# Editing an antibody against a Paenibacillus DUF2538 protein

The target is a DUF2538 family protein from an unclassified Paenibacillus. Its binding site spans helices and loops, mixing acidic side chains with aromatic and aliphatic ones.

Target sequence: MYFYNEYHQFNFHVMLEKYPIAQQNAEYRVACYIVAHPEIYEKATRKSWENIFDEWMDTEDFSRGIQLLIDLGLHLYGGGFHRFDLLYGIETWDIGNYSVFKQACEIRKSFA

Starting antibody Fv: VH: EVQLVESGGGLVKPGGSLKLSCAASGFKVGKRLMSWVRQTPEKRLEWVAMISGREDDGYYPDSVKGRFTISRDNAKNTLYLQMSSLRSEDTAMYYCARLAVNGVIKYWGQGTLVTVSS VL: DIQMTQSPASQSASLGESVTITCLASQTISFKLAWYQQKPGKSPQLLIYAAVLLKDGVPSRFSGSGSGTKFSFKISSLQAEDFVSYYCQQNYNKSLTFGGGTKLEIK

Backbone model:
Amino acid sequence: MYFYNEYHQFNFHVMLEKYPIAQQNAEYRVACYIVAHPEIYEKATRKSWENIFDEWMDTEDFSRGIQLLIDLGLHLYGGGFHRFDLLYGIETWDIGNYSVFKQACEIRKSFA
Amino acid sequence: EVQLVESGGGLVKPGGSLKLSCAASGFKVGKRLMSWVRQTPEKRLEWVAMISGREDDGYYPDSVKGRFTISRDNAKNTLYLQMSSLRSEDTAMYYCARLAVNGVIKYWGQGTLVTVSS
Amino acid sequence: DIQMTQSPASQSASLGESVTITCLASQTISFKLAWYQQKPGKSPQLLIYAAVLLKDGVPSRFSGSGSGTKFSFKISSLQAEDFVSYYCQQNYNKSLTFGGGTKLEIK
């Protein structure tokens, strides 16, 4: 499994412990994988969860590339409610974040 | 603290129109997935309108499509439901709702009663 | 639309007993099911989301289980305040269909 760095991997395992449903559910697993990204995780939440995607999306600022990863996560997690511009993502992401996108797709596909 | 307060309900004749308001506090309605949900006299729950924070277009079930319009005024932090061509089966308690990103209803208002009767 | 068939419509039970309410979906909805409690004269309140996860502050005597098409909601050790109405809701797609409800009455 590809991780952006060691912090991404560590954060992902922490999120899987917090949200055990992600071990059996591709939608929750890909949400955990995206939010575990270090630049997202640092700003997203340290305290509590009722939903993996929560208030931090509205109160925090993200770079364009990171916002596109959040949008991807919302698209893969929340069927029908959230659009995603794939071409804009591909044109914006560096190689590391492009690899995160590819791995997110593999995660979402693996339990389909 | 999140609060949702509905108003504008009342008695209306079939074919009439009514506009419901939902005053929101503790969050910005323009940034959230918002909905109107009704509860009929038989206690059935039905969603009737949905609007996302990233789009101005509403989504509706077939039962009300073309008759109901969801909208918001971000400056007043208020959600609206414009109802027209009202029918007796539209009689219900109407709740304003804030949804989580995946459609789970996280917060409900107290409701406003709409009665459609001759 | 995804139909949600909730049963029973009404259930009587005594204090301290356990009850189980069932929702059946007309197609798979994965884990995308929520349970709400509605006290008389009040709006519904979320208890369980993702079929199995308790909302913060909800007592542990409430639980949910199931995935796919069959879901169960259980209340263990019933207390007086639990004799109210309960609804399931699918959040798999935008239709957001609710079950018909279950009224729980004290024997």

Numbering is sequential along each chain rather than following an antibody scheme. Every structure here, and every gain, loss or neutral effect, is a computational estimate rather than a measurement.

At the start, VH R32 forms salt bridges with target E55 and D58, VH R98 with target E55, and VL K32 with target E27. VH V101 rests against target F53, L74, Y77 and H82, while both antibody chains gather around target F81. Each mutant is made from the best design so far.

## VL Y to G at position 49 and K to P at position 55

Does this mutant show enhanced affinity over the starting design? No, predicted affinity is comparable. VL Y49, a framework residue, lies against target E50 and hydrogen-bonds to its backbone, while VL K55 only grazes it. Neither replacement keeps a steady contact, which suggests these interactions are dispensable here. The starting design stays.

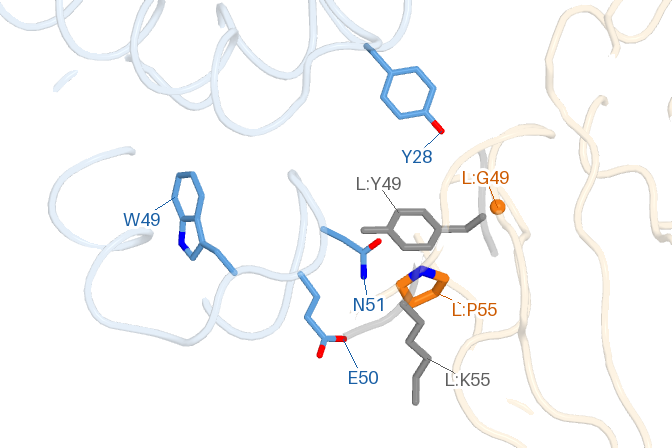
VL Y to G at position 49 and K to P at position 55 near target Y28, W49, E50 and N51, with old side chains gray, new ones orange and target residues blue. In every panel, a dashed line is a polar contact in that particular model; the discussion ignores those that don't recur across predictions.

## VL F to I at position 31, K to H at position 32 and K to M at position 94

Would you regret ordering this mutant? Not really; predicted binding is about the same. VL I31 still meets target I21 and N25 and adds Y28. VL H32 trades the salt bridge to target E27 for a hydrogen bond and loses the bond to Y77's backbone. VL M94 keeps its packing but drops a hydrogen bond to target G80. Gains and losses may cancel, and the edits are set aside.

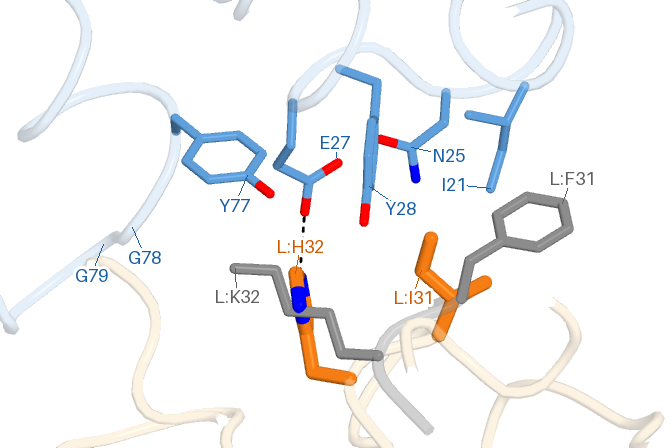
VL F to I at position 31 and K to H at position 32 near target I21, N25, E27, Y28 and Y77.

## VL N to E at position 93 and K to V at position 94

Would one anticipate weaker binding than with the best design so far? No, comparable binding is expected. VL position 93 skims target F81 either way. VL V94 lets go of target G80 but still leans on F81, so lysine's backbone hydrogen bond seems optional. Neither edit is kept.

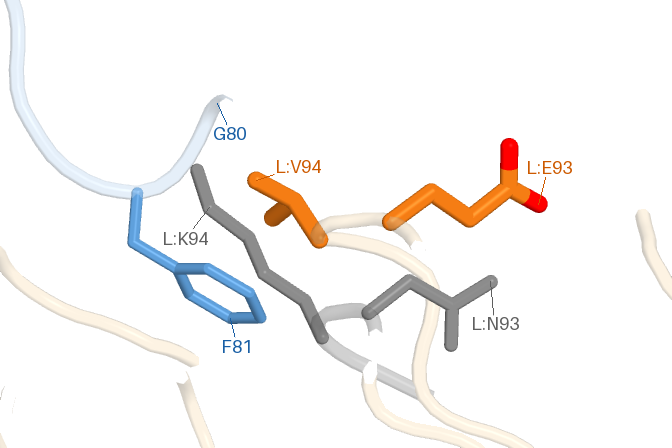
VL N to E at position 93 and K to V at position 94 beside target G80 and F81.

## VH K to H at position 31; VL F to S at position 31

Which binds more tightly, this mutant or the best design so far? Neither; they look equivalent in the prediction. VH position 31 remains marginal to target D58. The small VL serine gives up phenylalanine's packing against target I21 and N25, apparently at little cost. The starting design remains.

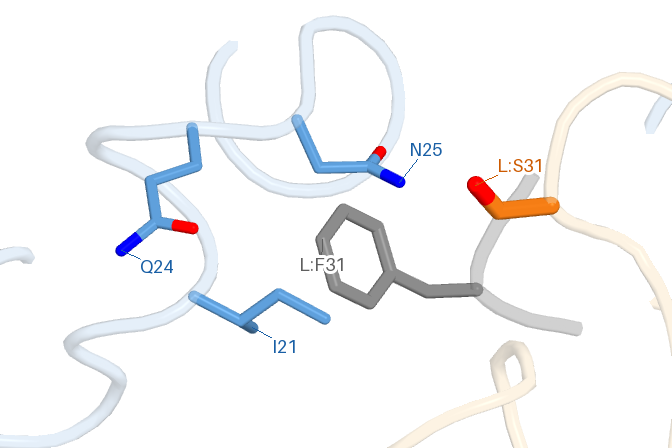
VL F to S at position 31 near target I21, Q24 and N25.

## VH K to M at position 106; VL F to Y at position 31

Is affinity enhanced in this mutant? No, computed affinity is comparable. VH M106 loses lysine's salt bridge to target D54 and merely brushes E50 and N51. VL Y31 preserves the ring's packing and adds a hydrogen bond to target Q24. The exchange brings no clear advantage and is not retained.

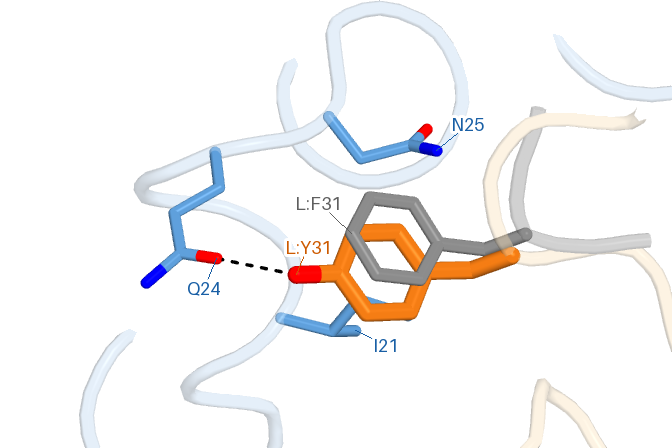
VL F to Y at position 31 near target I21, Q24 and N25.

## VH K to Y at position 106; VL K to R at position 32

Is this a mutant you would regret ordering? No, it improves predicted binding. VH Y106 exchanges the salt bridge with target D54 for packing and a hydrogen bond with N51. VL R32 keeps both the salt bridge to target E27 and the bond to Y77's backbone. Arginine's broad guanidinium group may serve two partners more comfortably than lysine's amine, though either edit could supply the gain. Both are carried forward.

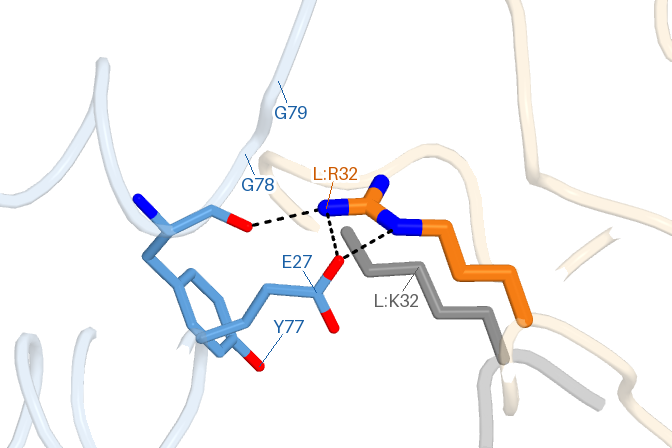
VL K to R at position 32 near target E27, Y77, G78 and G79.

## VH R to G at position 32 and E to N at position 55; VL K to Y at position 55

Should we expect this mutant to bind less well? Yes, far weaker binding is predicted, and the antibody cannot be placed reliably on the target. Before the edits, VH R32 pairs with target E55 and D58, VH E55 pairs with target R83, and VL K55 hardly reaches target E50. Removing those salt bridges is a plausible cause, but the new contacts are unknown. The edits are dropped.

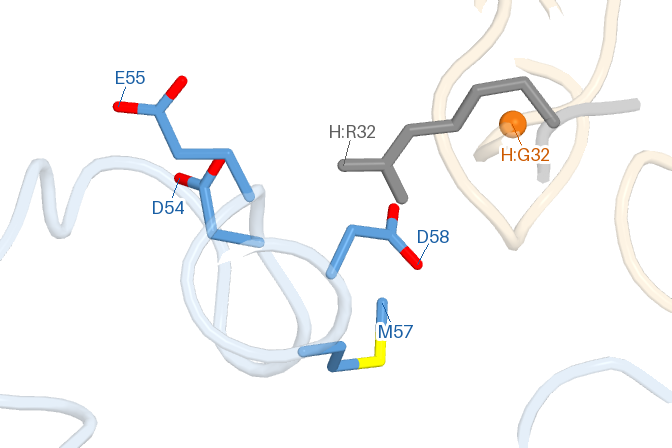
VH R to G at position 32 with target D54, E55, M57 and D58.

## VH E to V at position 55 and N to Q at position 102

Between this mutant and the best design so far, which binds more tightly? The mutant is predicted to. VH V55 stays against target R83 without the salt bridge. VH N102 packs and hydrogen-bonds with target Y77; glutamine, one methylene longer, keeps the packing and bonds to both Y77's backbone and target E27. That reach may help, although its effect is not isolated. Elsewhere, VH L33 gains target H82 and VH K31 loses packing with target D58. Both edits are kept.

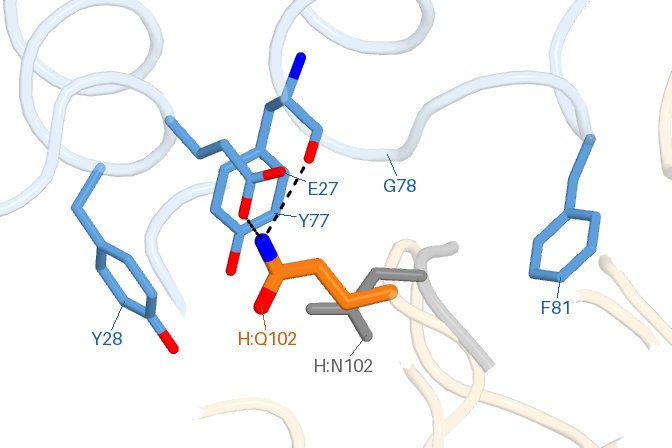
VH N to Q at position 102 among target E27, Y28, Y77, G78 and F81.

## VH V to S at position 55 and R to N at position 98

Does this mutant show enhanced affinity? No, predicted affinity is greatly diminished. VH S55 retains little contact with target R83, and the short, neutral VH N98 loses the salt bridge to target E55. VH R32 also loses that acid, and VH Q102 releases target E27. Leaving target E55 without either arginine probably outweighs the contacts gained elsewhere. Neither edit is kept.

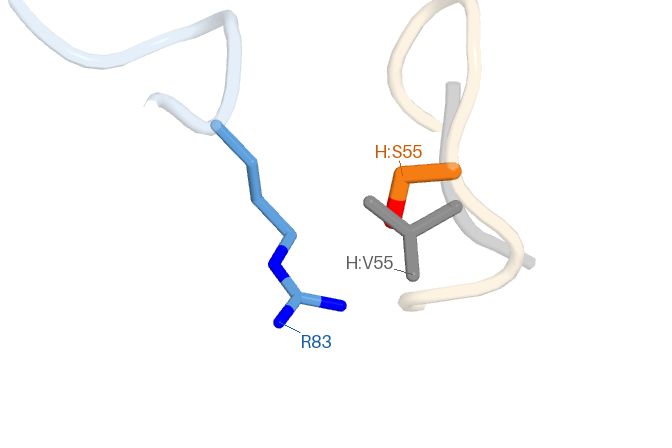
VH V to S at position 55 beside target R83.

## VH R to Y at position 32 and Y to L at position 106

Would you regret ordering this pair? Probably; modelled binding gets much worse. VH Y32 rests on target D58 but replaces neither arginine's salt bridges to target E55 and D58 nor its bond to D54's backbone. VH L106 cannot hydrogen-bond to target N51, and VL Y49 loses target E50. Packing appears a poor substitute for polar contacts on this acidic stretch. The pair is discarded.

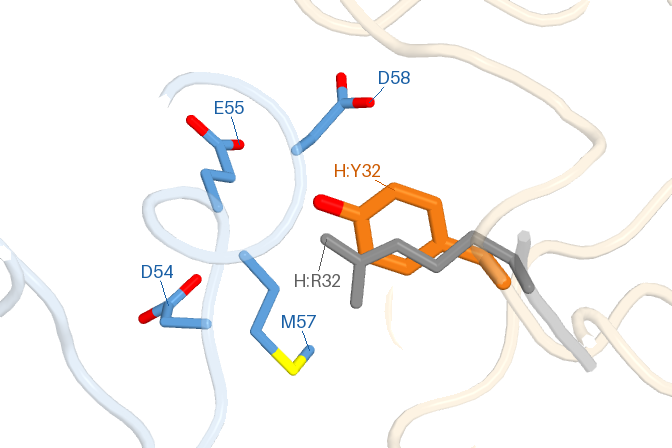
VH R to Y at position 32 near target D54, E55, M57 and D58.

## VH D to Q at position 57; VL L to W at position 53 and K to L at position 94

Would one anticipate a weaker binder here? Yes, a far weaker one is predicted. VH position 57 still only grazes target R83. VL W53 adds target P20 to its contact with I21, VL L94 adds target G80 to F81, and VL Y49 loses target E50. These contacts do not explain so large a decline. The edits are left behind.

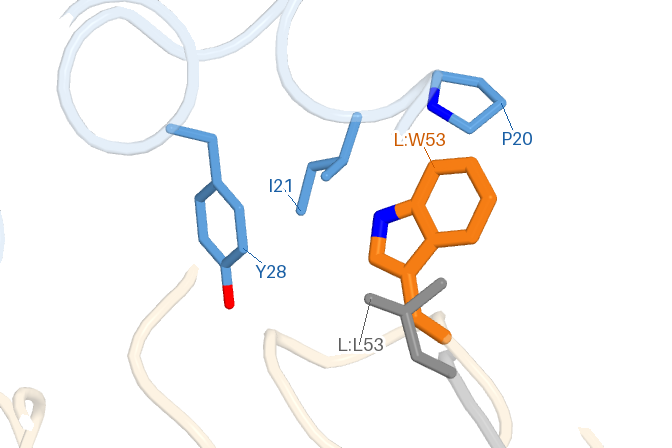
VL L to W at position 53 near target P20, I21 and Y28.

## VH S to F at position 52 and Q to M at position 102

Which holds the target more tightly, this mutant or the best design so far? The best design so far is predicted to, and it stays. VH F52 packs against target F81, which serine scarcely reaches. VH M102 lies against target Y28 and Y77 but forfeits the hydrogen bonds to E27 and Y77's backbone. Losing the amide may be the cost, although phenylalanine's bulk could also matter.

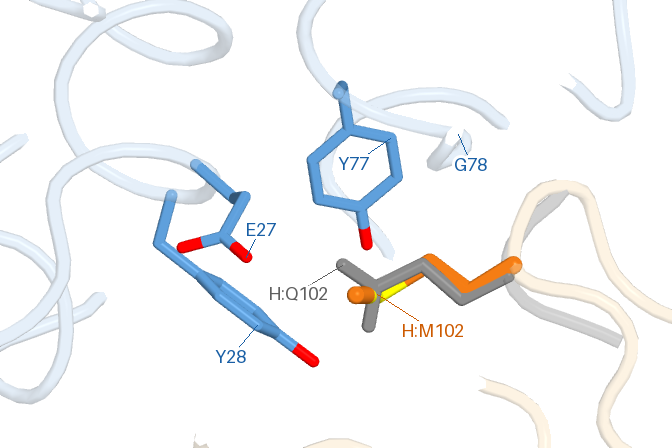
VH Q to M at position 102 near target E27, Y28, Y77 and G78.

## VH R to K at position 54 and Y to L at position 106

Do these edits enhance affinity? No, computed affinity is diminished. VH K54 preserves the salt bridge to target D71, whereas VH L106 loses the hydrogen bond to target N51, and VL Y49 again parts from target E50. This points toward position 106 without clearing the lysine. Both edits are dropped.

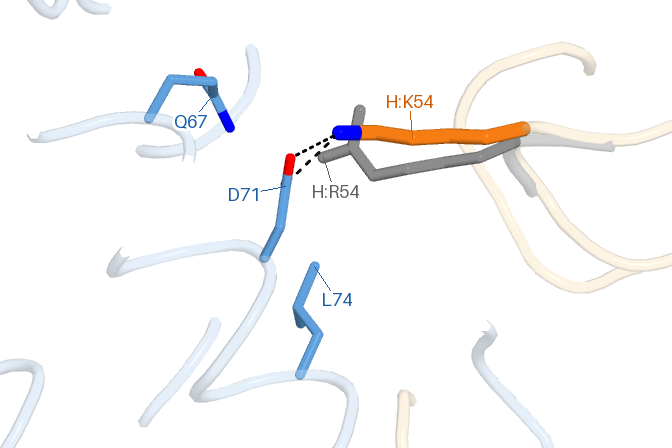
VH R to K at position 54 near target Q67, D71 and L74.

## VH R to L at position 54; VL R to I at position 32

Is this an order you would regret? Probably; predicted binding is far worse, and no dependable model of the complex emerges. VH R54 normally pairs with target D71, and VL R32 with target E27 and Y77's backbone. Hydrocarbon side chains can supply neither salt bridges nor hydrogen bonds, which may explain the decline. The mutant is set aside.

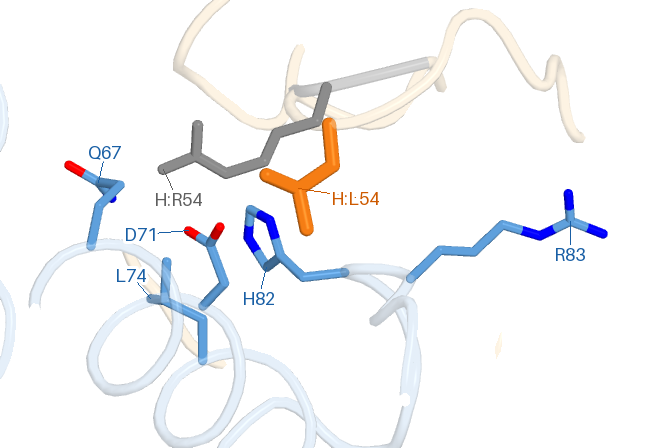
VH R to L at position 54 with target Q67, D71, L74, H82 and R83.

## VH Y to Q at position 106; VL K to V at position 94

Would one expect this mutant to bind less well? Yes, weaker binding is predicted. VH Q106, although polar, loses the hydrogen bond to target N51, while VL V94 maintains packing with target F81. Since that valine is tolerated in an earlier mutant, the missing tyrosine is the likelier cause. Neither edit is retained.

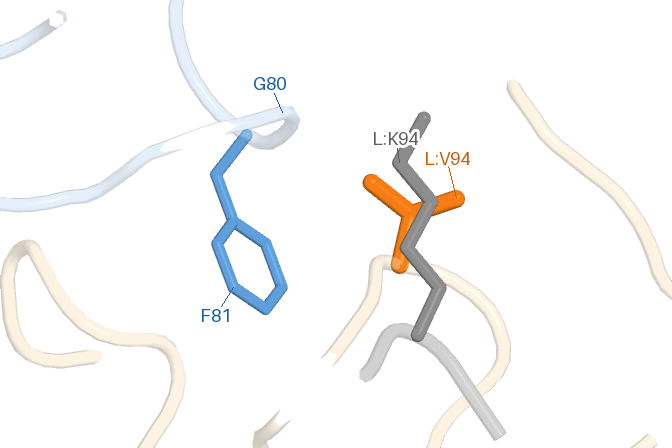
VL K to V at position 94 beside target G80 and F81.

## VH Y to I at position 106; VL K to R at position 94

Compare this mutant with the best design so far: which binds more tightly? The prediction favors the best design so far, which stays. VL R94 keeps target F81 and adds a bond to G80's backbone, but VH I106 loses target N51 and finds no steady partner. Once more, a decline accompanies removal of the tyrosine, suggesting its ring and hydroxyl suit this spot.

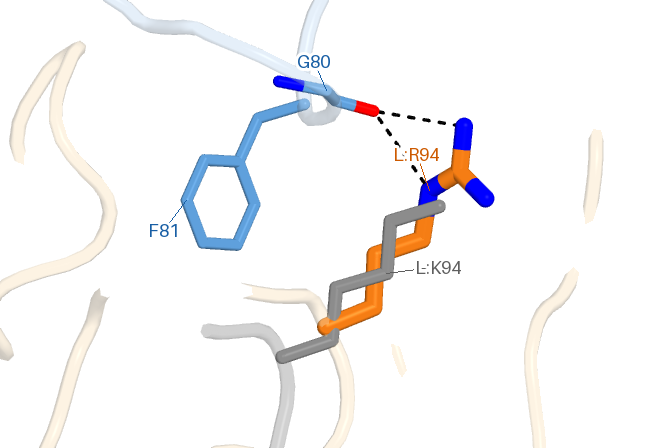
VL K to R at position 94 beside target G80 and F81.

## VH S to I at position 52 and D to Q at position 57; VL R to W at position 32

Does this mutant have enhanced affinity? No, predicted affinity falls sharply. VH I52 gains packing with target F81, and VH Q57 loses a faint contact with target R83. VL W32 lies against target E27, Y28 and Y77 without arginine's salt bridge or backbone bond. VH Q102 also loses its bond to target E27, so that acid may be covered yet poorly paired. The edits are discarded.

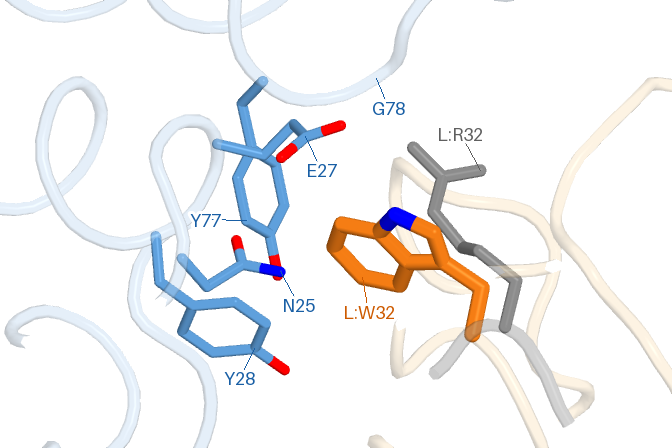
VL R to W at position 32 among target N25, E27, Y28, Y77 and G78.

## VH S to T at position 52, G to A at position 53 and A to T at position 100

Would you regret ordering this mutant? No, it improves predicted binding. VH T52, one methyl group larger than serine, turns a glancing contact with target F81 into packing. VH positions 53 and 100 have no steady target contact before or after, though they might influence loop shape. VH K31 regains target D58, while VH Y106 loses its bond to target N51. No single edit can take the credit, and all three are kept.

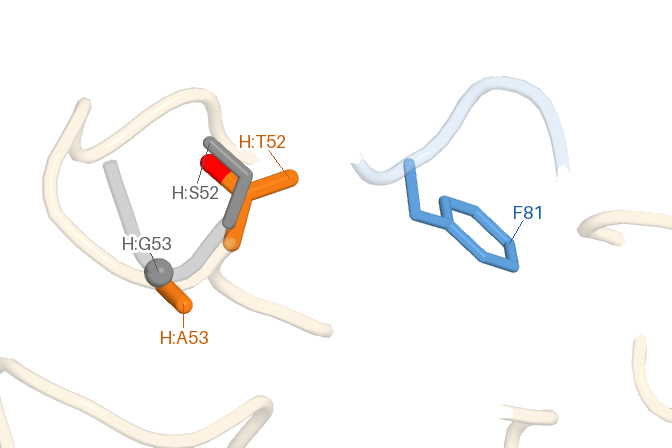
VH S to T at position 52 and G to A at position 53 with target F81.

## What this target wants from a binder

The best design overall carries VH T52, A53, V55, T100, Q102 and Y106 with VL R32, and is predicted to bind far better than the start.

Its sequence: VH: EVQLVESGGGLVKPGGSLKLSCAASGFKVGKRLMSWVRQTPEKRLEWVAMITARVDDGYYPDSVKGRFTISRDNAKNTLYLQMSSLRSEDTAMYYCARLTVQGVIYYWGQGTLVTVSS VL: DIQMTQSPASQSASLGESVTITCLASQTISFRLAWYQQKPGKSPQLLIYAAVLLKDGVPSRFSGSGSGTKFSFKISSLQAEDFVSYYCQQNYNKSLTFGGGTKLEIK

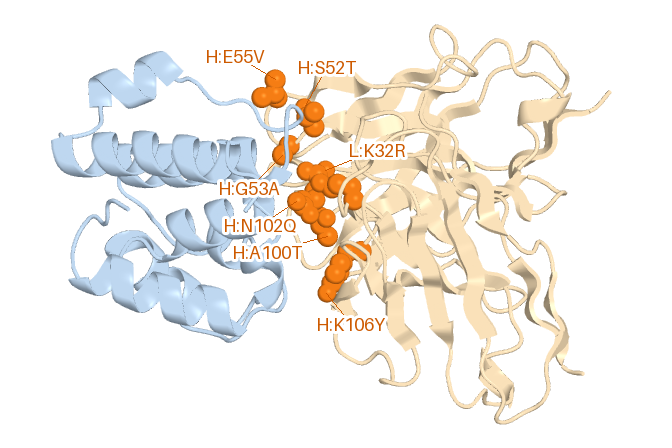
The whole final complex, with the target pale blue, the binder pale orange and side chains that differ from the start as orange spheres.

The predictions favor positive charge facing the target's acids: VH R32 and R98 at target E55, VH R32 at target D58, and VL R32 at target E27. Every mutant that makes one of these arginines neutral fares far worse, always alongside other edits. VH R54 also pairs with an acid, target D71 earlier and D58 in the final model.

They also favor an amide at VH position 102 that spans target E27 and Y77's backbone, and tyrosine at VH position 106. That tyrosine ends up bonded to target E50, so its value probably goes beyond the bond to N51.

For packing, they favor modest side chains: VH L33, M50 and T52 around target F81, VH V55 against target R83, and the unedited VH V101 against target L74, Y77 and H82. VL positions 31, 49 and 94 appear tolerant, at least in the starting design.

Above all, the predictions argue against trading the polar partners of target E27, E55 and D58 for hydrophobic bulk, even when it adds contacts.